# A minibinder for a Peptidase C39 domain, residue by residue

The target is the Peptidase C39 domain-containing protein from the Patescibacteria group.

Target sequence: MVLDVPYFKQENNYTCGAVTVQMLLRHHGIVASEDNLKIDLHTDKVYGTHHSAIINELTARGLYCYVNTGSTFDDVRFYVRDKKLPVLIHYLETIADWGHYALIVGYDRHNIFFNDPLYGHKYTLPRTTFLERWQDEKGDFPQWMLVAAQEPFAIGKQYKPVAKKRLI

Starting binder, the first incumbent: MLTEEEIERVIDAFEKYIARLKKAGADENIIQRAEAIKRRANWAKEDNDLELLEKLSKASKELIEEVVEKYDGEDGGRFRRN

Predicted structure:
């Protein structure tokens, strides 16, 4: 099971959040560049991109955002399989154990597939490896996920679009 | 402490190793991780980030070891360092 989401590669060591948002926006037909998203997300060369900045940018562009902590693989499976929506996550990447953004675009019996702005298109981790690393460096947002949609989510807490000037 | 020139030579050697992996048909996941290590090493070199370079050196050695273990049982030692 793999969603067809356009892939973009990060051009800087600190822009994984901006490029992950770029891919999520493109899935919803919204064009934005890494350079512009760095500005709009207030991406910092040292601290990267804050979760709240991602929510604010997506809602400013007319998307509903479901956001959750303490998420499970079943939550990921529901959105990928049943809703056909990629899942934006933040996890400790395996080289340096740094907080890192990527999109979950699929899974199989044993693996999770990502559009990962650093590692590549359909980057693959064992499911157990991802689940063990599904946290930030400080543990403030365990198993944090975000899903964006053009329509309201039927259940769960969500962020609604801000009064928008333009969508596109 | 390594000079920029010494760092560049290590990165170039690793790039040649990646080319060998591609030619030998290594799994795409292995290639992606190796390419990510190379890209991050270039960024760390530009930033003079010696701590990251140390982590990347360790990660590259671990990846080479993983490749040798995975493919030596299947296809002999063609992924071994010579």
């Amino acid at each position: 099971m793999v969603l067809d989401v356009p892939y973009f590669k990060q051009e800087n060591n600190y822009t994984c959040g901006a490029v992950t948002v770029q891919m999520l926006l493109r899935h919803h037909g919204i064009v934005a560049s890494e350079d512009n998203l760095k500005i709009d997300l207030h991406t910092d060369k040292v601290y990267g991109t804050h979760h709240s900045a991602i929510i604010n940018e997506l809602t400013a562009r007319g998307l509903y955002c479901y956001v959750n902590t303490g998420s499970t693989f079943d939550d990921v499976r529901f959105y990928v399989r049943d809703k056909k929506l990629p899942v934006l996550i933040h996890y400790l990447e395996t080289i340096a154990d740094w907080g890192h953004y990527a999109l979950i675009v699929g899974y199989d019996r044993h693996n999770i597939f990502f559009n990962d702005p650093l590692y590549g298109h359909k980057y693959t981790l064992p499911r157990t490896t991802f689940l063990e690393r599904w946290q930030d460096e400080k543990g403030d947002f365990p198993q944090w996920m975000l899903v964006a949609a053009q329509e309201p989510f039927a259940i769960g807490k969500q962020y609604k679009p801000v009064a928008k000037k333009r969508l596109i | 402490m390594l000079t920029e020139e010494e760092i560049e030579r290590v990165i170039d050697a690793f790039e040649k190793y990646i080319a060998r992996l591609k030619k030998a048909g290594a799994d795409e996941n292995i290639i992606q991780r190796a390419e990510a290590i190379k890209r991050r090493a270039n960024w760390a070199k530009e930033d003079n980030d010696l701590e990251l370079l140390e982590k990347l050196s360790k990660a590259s050695k671990e990846l080479i070891e993983e490749v040798v273990e995975k493919y030596d049982g299947e296809d002999g030692g063609r992924f071994r360092r010579n």

Structures and outcomes here are computed, not measured: each effect on binding is inferred from how a structure prediction model rated the modelled interface.

## Helix 2 against Tyr119 and Tyr123

Round 1. Imagine a version of this binder that differs from the incumbent only by arginine 33 to glutamate, alanine 36 to isoleucine and alanine 59 to proline. How would its affinity for the target compare? In helix 2, Arg33 lies against the target's Tyr119 and Tyr123, and Ala36 against its Leu118 and Tyr119. Ala59, in helix 3, only grazes the target's Ile95.

Prediction: much lower affinity than the incumbent, which stays. Glu33 leaves both tyrosines for Ile95, while Ile36 keeps its old contacts and adds Ile95, which Pro59 now meets too. Elsewhere, binder residues Asn29 and Gln32 lose their hydrogen bonds to the target's backbone. One likely reason is that a charged glutamate suits greasy Ile95 poorly.

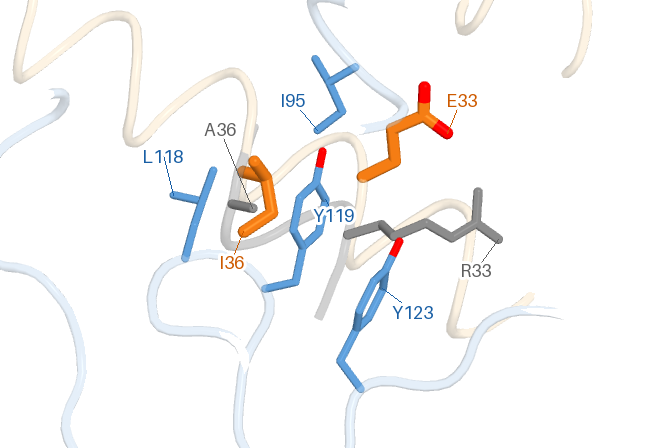
Arginine 33 to glutamate and alanine 36 to isoleucine, with the old side chains in gray, the new ones in orange and the target's Ile95, Leu118, Tyr119 and Tyr123 in blue. Only one of the repeated predictions is pictured each time, with dashes for its possible hydrogen bonds; a bond that most other predictions lack is treated as absent in the text.

Round 2. Would arginine 33 to glycine, alanine 36 to glycine and aspartate 47 to asparagine, made together, leave a weaker binder of the target? Arg33 and Ala36 have the same tyrosine and leucine contacts as before. Asp47, near the end of helix 2, just reaches the target's Lys45.

Prediction: yes, a much weaker binder, so the incumbent stays. The model finds no dependable placement for this version, so its new contacts can't be read. Glycine has no side chain, and the likely cost is lost packing against the target's Leu118 and tyrosines.

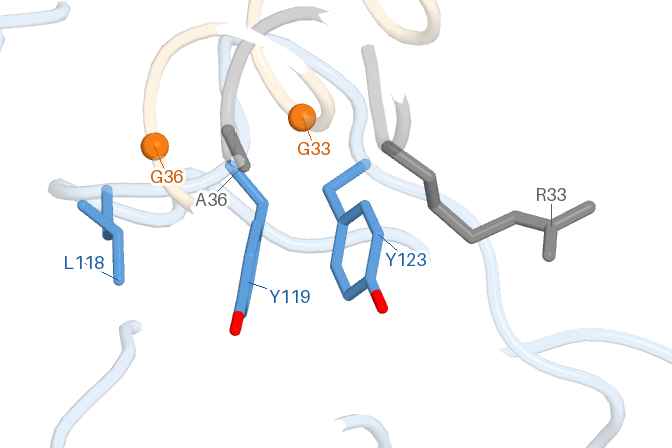
Arginine 33 to glycine and alanine 36 to glycine, with the target's Leu118, Tyr119 and Tyr123.

## Positions outside the contact surface

Round 3. Is the version with glutamate 15 to lysine, alanine 26 to valine and aspartate 72 to glycine a better binder than the incumbent? Residue 15 sits in helix 1, and 26 and 72 in loops. None of the three has a steady contact with the target.

Prediction: yes, it's the better binder, and all three replacements carry forward. The new residues don't touch the target either, and the one listed change at the interface is a loss, Arg33's contact with Tyr123. The contacts therefore don't explain the gain, and nothing shows which replacement matters.

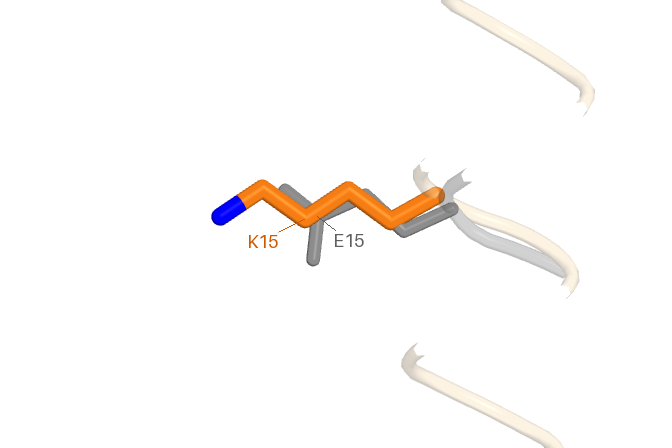
Glutamate 15 to lysine, with no target residue close enough to be drawn.

## Helix 2 near Lys9, Glu93 and Leu118

Round 4. Suppose the incumbent changes only by alanine 36 to isoleucine, arginine 39 to histidine and leucine 52 to aspartate. How would its affinity compare? Ala36 packs against the target's Leu118 and Tyr119. Arg39 lies along Lys9, a like charge, and its side chain hydrogen-bonds to the backbone of Gln10. Leu52, in helix 3, rests on the target's Trp98.

Prediction: much lower affinity, and the incumbent stays. No trustworthy pose emerges, so the new contacts are unknown. A plausible cause is Asp52, which would set a negative charge against the greasy, aromatic Trp98.

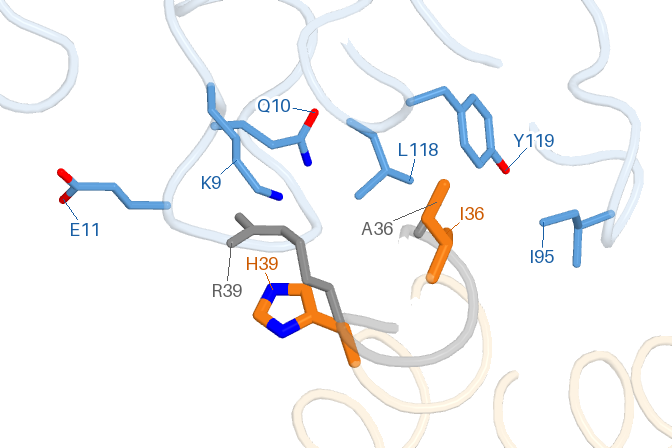
Alanine 36 to isoleucine and arginine 39 to histidine, with the target's Lys9, Gln10, Glu11, Ile95, Leu118 and Tyr119.

Round 5. Could you tell me whether arginine 39 to glutamate, arginine 40 to glycine and aspartate 49 to tyrosine make this a weaker binder? Arg39 has the Lys9 and Gln10 contacts just described. Arg40 forms a salt bridge with the target's Glu93, packs against Leu118 and hydrogen-bonds to Tyr119. Asp49, in a loop, skims Trp98.

Prediction: yes, much weaker, and the incumbent stays. Glu39 might have been expected to pair with Lys9, but the modelled complex is too uncertain to show it. The likelier trouble is Gly40, which has no side chain to cover Leu118.

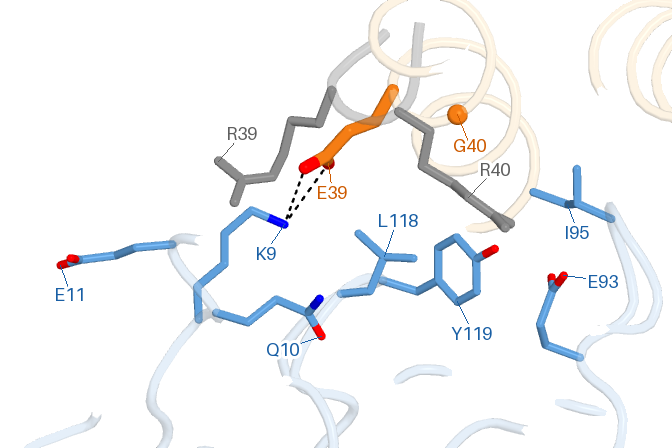
Arginine 39 to glutamate and arginine 40 to glycine, with the target's Lys9, Gln10, Glu11, Glu93, Ile95, Leu118 and Tyr119.

Round 6. Is the binder with arginine 40 to alanine, aspartate 47 to alanine and alanine 59 to methionine better than the incumbent? Arg40 still holds Glu93, Leu118 and Tyr119. Asp47 now brushes the target's Asn13, and Ala59 packs against Ile95.

Prediction: no, it's a much poorer binder, and the incumbent stays. Again the contacts can't be trusted. Alanine is probably too small to fill arginine's place at position 40, though the other two replacements may contribute.

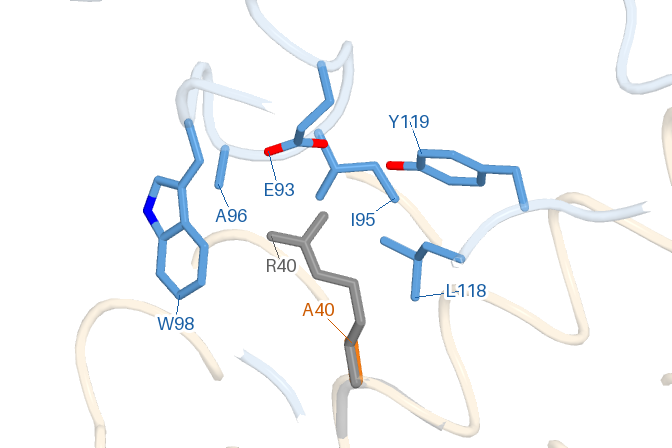
Arginine 40 to alanine, laid onto the earlier design's pose, with the target's Glu93, Ile95, Ala96, Trp98, Leu118 and Tyr119.

Round 7. How would affinity compare if the incumbent took on alanine 36 to methionine, arginine 40 to isoleucine and lysine 55 to glutamine? Ala36 and Arg40 keep the contacts already given. Lys55, in helix 3, packs against the target's Ala96.

Prediction: much lower affinity, so the incumbent stays. The model commits to no single arrangement. Methionine is much larger than alanine, and crowding against Leu118 and Tyr119 is a reasonable guess, but no variant separates it from the other two replacements.

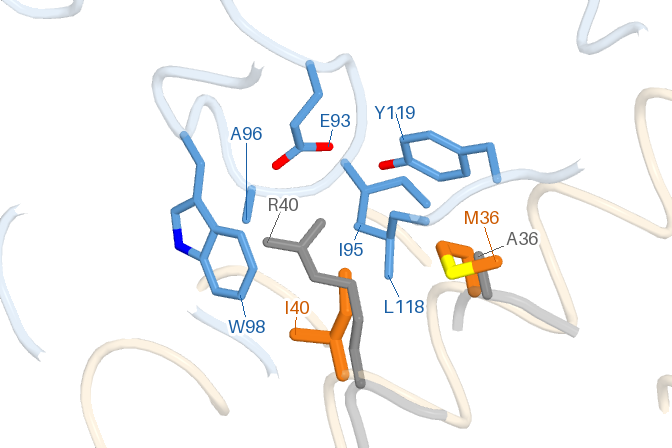
Alanine 36 to methionine and arginine 40 to isoleucine, with the target's Glu93, Ile95, Ala96, Trp98, Leu118 and Tyr119.

## The strand from His121 to Thr124

Round 8. Do asparagine 29 to leucine, glutamine 32 to leucine and leucine 56 to isoleucine make a weaker binder? In helix 2, the side chains of Asn29 and Gln32 hydrogen-bond to the target's backbone, at Thr124 and His121 respectively. Leu56, in helix 3, lightly touches Ile95.

Prediction: yes, a much weaker binder, and the incumbent stays. No reliable pose is available. Leucine's side chain can't hydrogen-bond, so both links to the strand would be lost, which probably hurts.

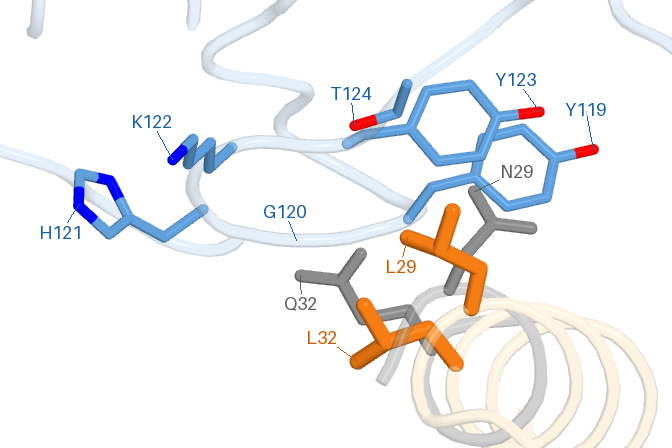
Asparagine 29 to leucine and glutamine 32 to leucine, with the target's Tyr119, Gly120, His121, Lys122, Tyr123 and Thr124.

## Around Gln10, Ile95 and Trp98

Round 9. Is the version with isoleucine 37 to methionine, arginine 39 to lysine and leucine 52 to glutamate a better binder than the incumbent? Ile37, in helix 2, packs against Ile95. Arg39 meets Lys9 and the backbone of Gln10, and Leu52 covers Trp98.

Prediction: no, a much poorer one, and the incumbent stays. Met37 keeps Ile95 and Lys39 keeps the hydrogen bond to Gln10, but Glu52 has no steady target contact. Arg40 shifts onto Ile95 and Trp98. The probable weak point is residue 52, where a charged side chain replaces a greasy one beside Trp98.

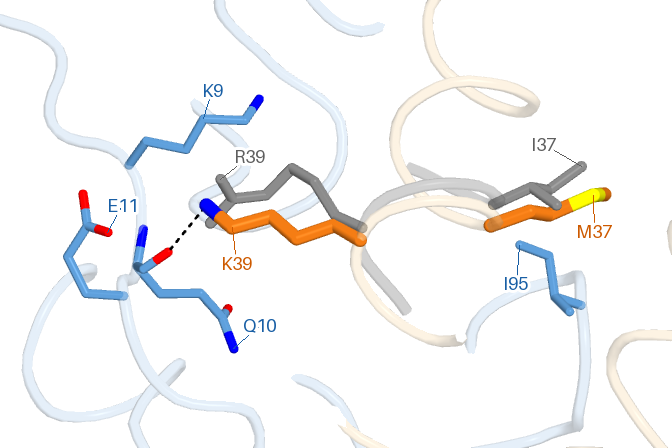
Isoleucine 37 to methionine and arginine 39 to lysine, with the target's Lys9, Gln10, Glu11 and Ile95.

Round 10. Picture the incumbent altered only by asparagine 29 to alanine, arginine 39 to leucine and lysine 55 to aspartate. How does its affinity compare? Asn29 bonds to the backbone of Thr124, Arg39 to that of Gln10, and Lys55 packs against Ala96.

Prediction: much lower affinity, and the incumbent stays. Ala29 loses the target, Leu39 barely meets Lys9 and Leu118, and Asp55 still packs against Ala96. Two side-chain hydrogen bonds disappear together, and losing the one at Thr124 is a likely part of the cost.

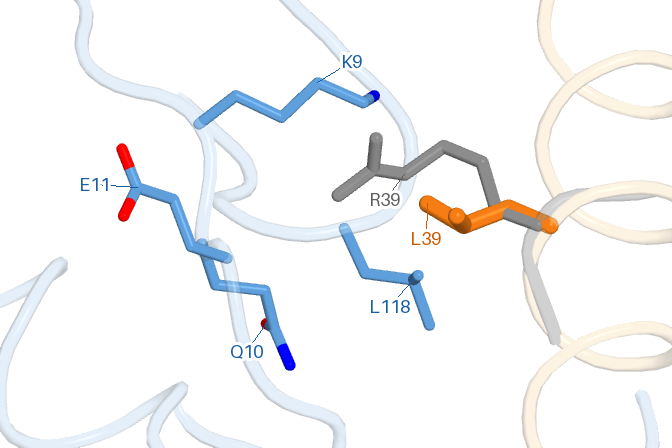
Arginine 39 to leucine, with the target's Lys9, Gln10, Glu11 and Leu118.

Round 11. Would isoleucine 37 to alanine, arginine 40 to leucine and leucine 56 to valine weaken the binder? Ile37 packs against Ile95. Arg40 has its salt bridge with Glu93 and its contacts with Leu118 and Tyr119, while Leu56 scarcely reaches Ile95.

Prediction: not weaker; stronger, in fact, and all three replacements carry forward. Leu40 gives up the salt bridge but packs against Ile95, Trp98 and Leu118. Ala37 and Val56 touch Ile95 only lightly, while Gln32 gains Tyr123 and Arg33 lies against both tyrosines. The likely benefit is a greasy side chain among greasy neighbors, though the three changes aren't separated.

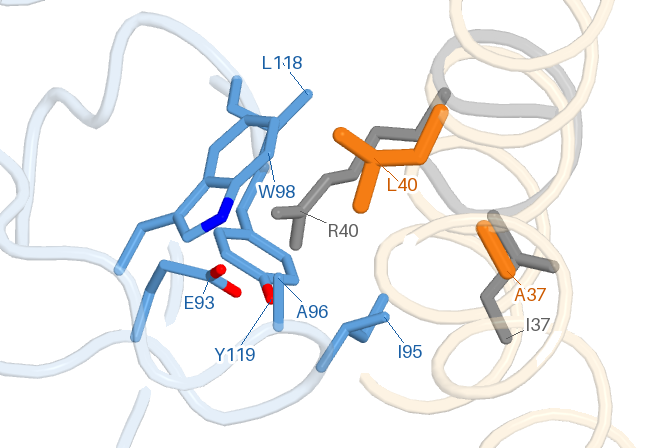
Isoleucine 37 to alanine and arginine 40 to leucine, with the target's Glu93, Ile95, Ala96, Trp98, Leu118 and Tyr119.

Round 12. Is the version with phenylalanine 14 to leucine, aspartate 49 to methionine and phenylalanine 79 to tyrosine better than the incumbent? None of these residues, in helix 1 and two loops, has a steady target contact.

Prediction: no, they're about on par, so the incumbent stays. Met49 does pack against Trp98, while 14 and 79 remain off the target. An added contact at this loop position seems to bring little, perhaps because Trp98 already has greasy partners.

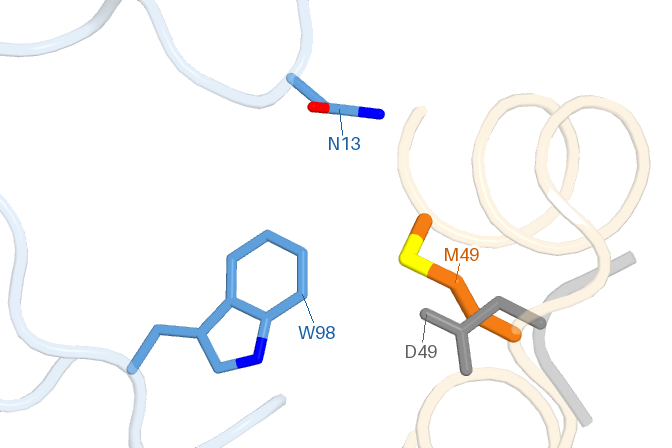
Aspartate 49 to methionine, with the target's Asn13 and Trp98.

## Both helices, from Tyr123 to Trp98

Round 13. How would affinity change with glutamine 32 to histidine, leucine 52 to alanine and alanine 59 to lysine? Gln32 bonds to the backbone of His121 and packs against Tyr123. Leu52 covers Trp98, and Ala59 packs against Ile95.

Prediction: much lower affinity, and the incumbent stays. His32 actually gains, with hydrogen bonds to the backbone of Tyr119 and His121 and packing on Tyr119, Gly120 and Tyr123. Lys59 keeps Ile95, but Arg33 loses both tyrosines and Ala52 hardly meets Trp98. Alanine's smaller greasy surface at 52 is a likely contributor.

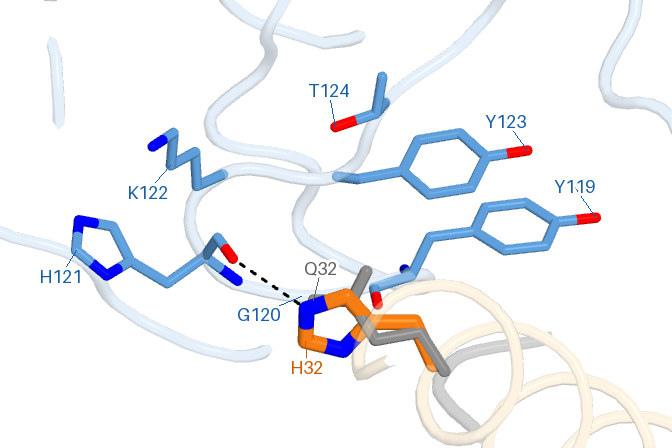
Glutamine 32 to histidine, with the target's Tyr119, Gly120, His121, Lys122, Tyr123 and Thr124.

Round 14. Do glutamine 32 to aspartate, alanine 36 to arginine and lysine 55 to arginine make a weaker binder? Gln32 has its His121 and Tyr123 contacts, and Ala36 still packs against Leu118 and Tyr119. Lys55 now hydrogen-bonds to the backbone of Ala96 as well as packing there.

Prediction: yes, much weaker, and the incumbent stays. The pose is too uncertain to read. Arg36 is the likeliest problem, being large and charged where a small alanine met Leu118 and Tyr119.

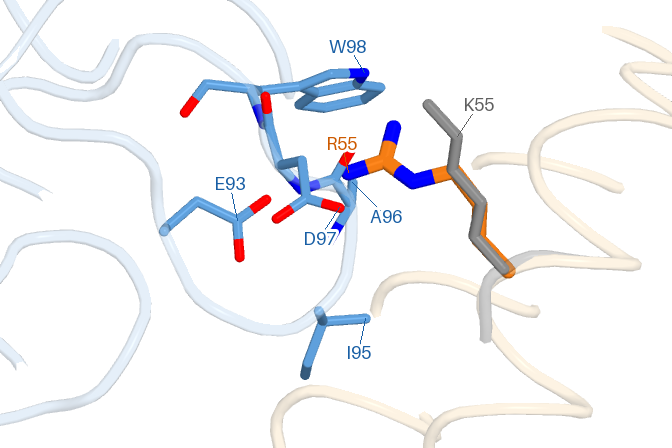
Lysine 55 to arginine, laid onto the earlier design's pose, with the target's Glu93, Ile95, Ala96, Asp97 and Trp98.

Round 15. Is the binder with isoleucine 18 to valine, arginine 39 to glutamine and arginine 81 to leucine better than the incumbent? Residues 18 and 81 have no steady target contact. Arg39 lies by Lys9 and bonds to the backbone of Gln10.

Prediction: no, the two are roughly equal, and the incumbent stays. Gln39 turns to Leu118 instead, and Leu40 loses Trp98. Removing a positive charge from beside Lys9 may offset the lost contacts.

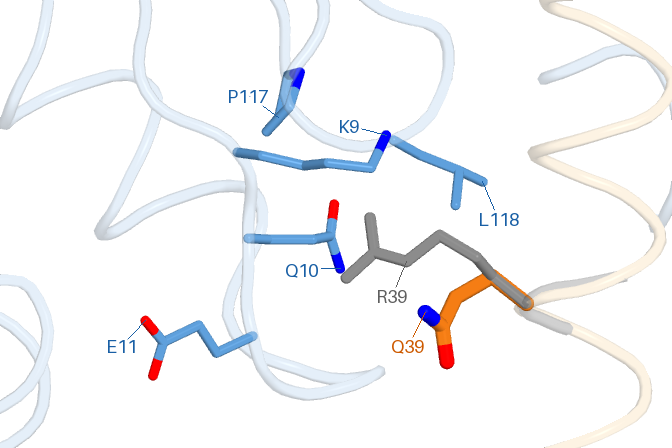
Arginine 39 to glutamine, with the target's Lys9, Gln10, Glu11, Pro117 and Leu118.

Round 16. How would affinity compare after glutamine 32 to leucine, leucine 40 to alanine and leucine 52 to alanine? Gln32 holds His121 and Tyr123, Leu40 packs against Ile95, Trp98 and Leu118, and Leu52 covers Trp98.

Prediction: lower affinity, plainly so, and the incumbent stays. Leu32 keeps Tyr123 but not the hydrogen bond, Ala40 keeps only Trp98, and Ala52 barely reaches it. Lys55 also loses its bond to Ala96. Two small alanines probably cover too little of the greasy patch.

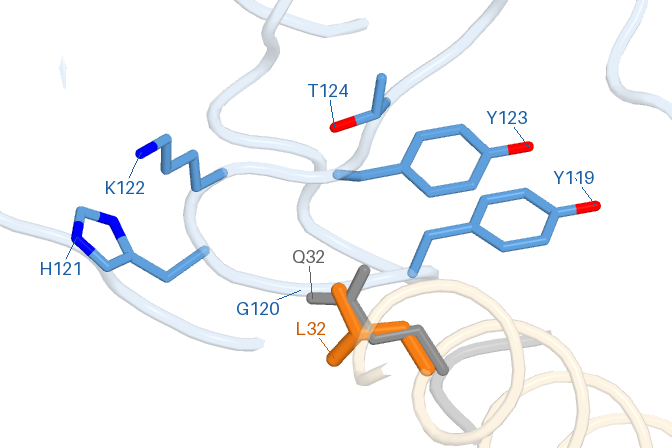
Glutamine 32 to leucine, with the target's Tyr119, Gly120, His121, Lys122, Tyr123 and Thr124.

## The best design

The overall best is the incumbent from round 11, carrying the replacements of rounds 3 and 11. It is predicted to bind far better than the starting binder.

Best design: MLTEEEIERVIDAFKKYIARLKKAGVDENIIQRAEAAKRLANWAKEDNDLELLEKVSKASKELIEEVVEKYGGEDGGRFRRN

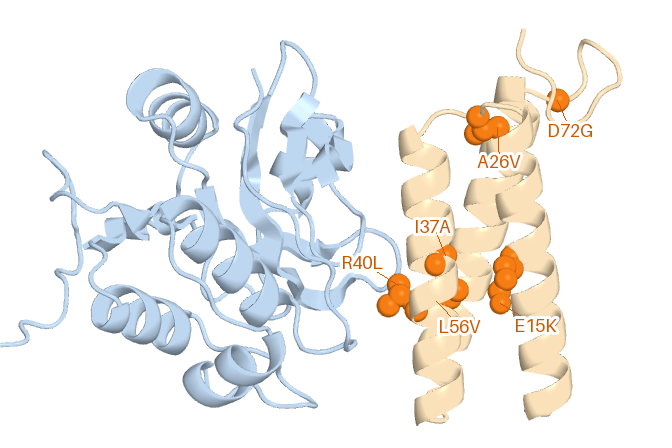
The whole final complex, with the target in pale blue, the binder in pale orange and the side chains that differ from the start as orange spheres.

## What this target wants from a binder

The predictions favor a helix 2 that carries most of the interface, with helix 3 supporting it. At 40 and 52, they favor leucine against the patch formed by Ile95, Trp98 and Leu118. Every set that put aspartate, glutamate or alanine at 52 fares worse, as does every set with glycine, alanine or isoleucine at 40.

At 29 and 32, polar side chains that hydrogen-bond to the strand's backbone look best: asparagine and glutamine. Histidine at 32 keeps such a bond, but its set still fails, so that case stays open. Position 36 seems to want alanine, since glycine and larger residues appear only in losing sets. Arginine 33, beside the two tyrosines, is also best left alone on present evidence.

Position 39 is more forgiving: glutamine there is predicted to cost nothing noticeable, so the failures of other sets can't be pinned on losing its arginine. Lysine 55 and alanine 59 are kept with less certainty, because their replacements always came with others. Trp43, which packs near Gln10, Asn12, Asn13 and Leu118, was never varied.

Avoid charge against Trp98, and avoid trimming the leucines that cover the greasy patch. Positions off the interface can still matter, as round 3 suggests, even when contacts give no reason.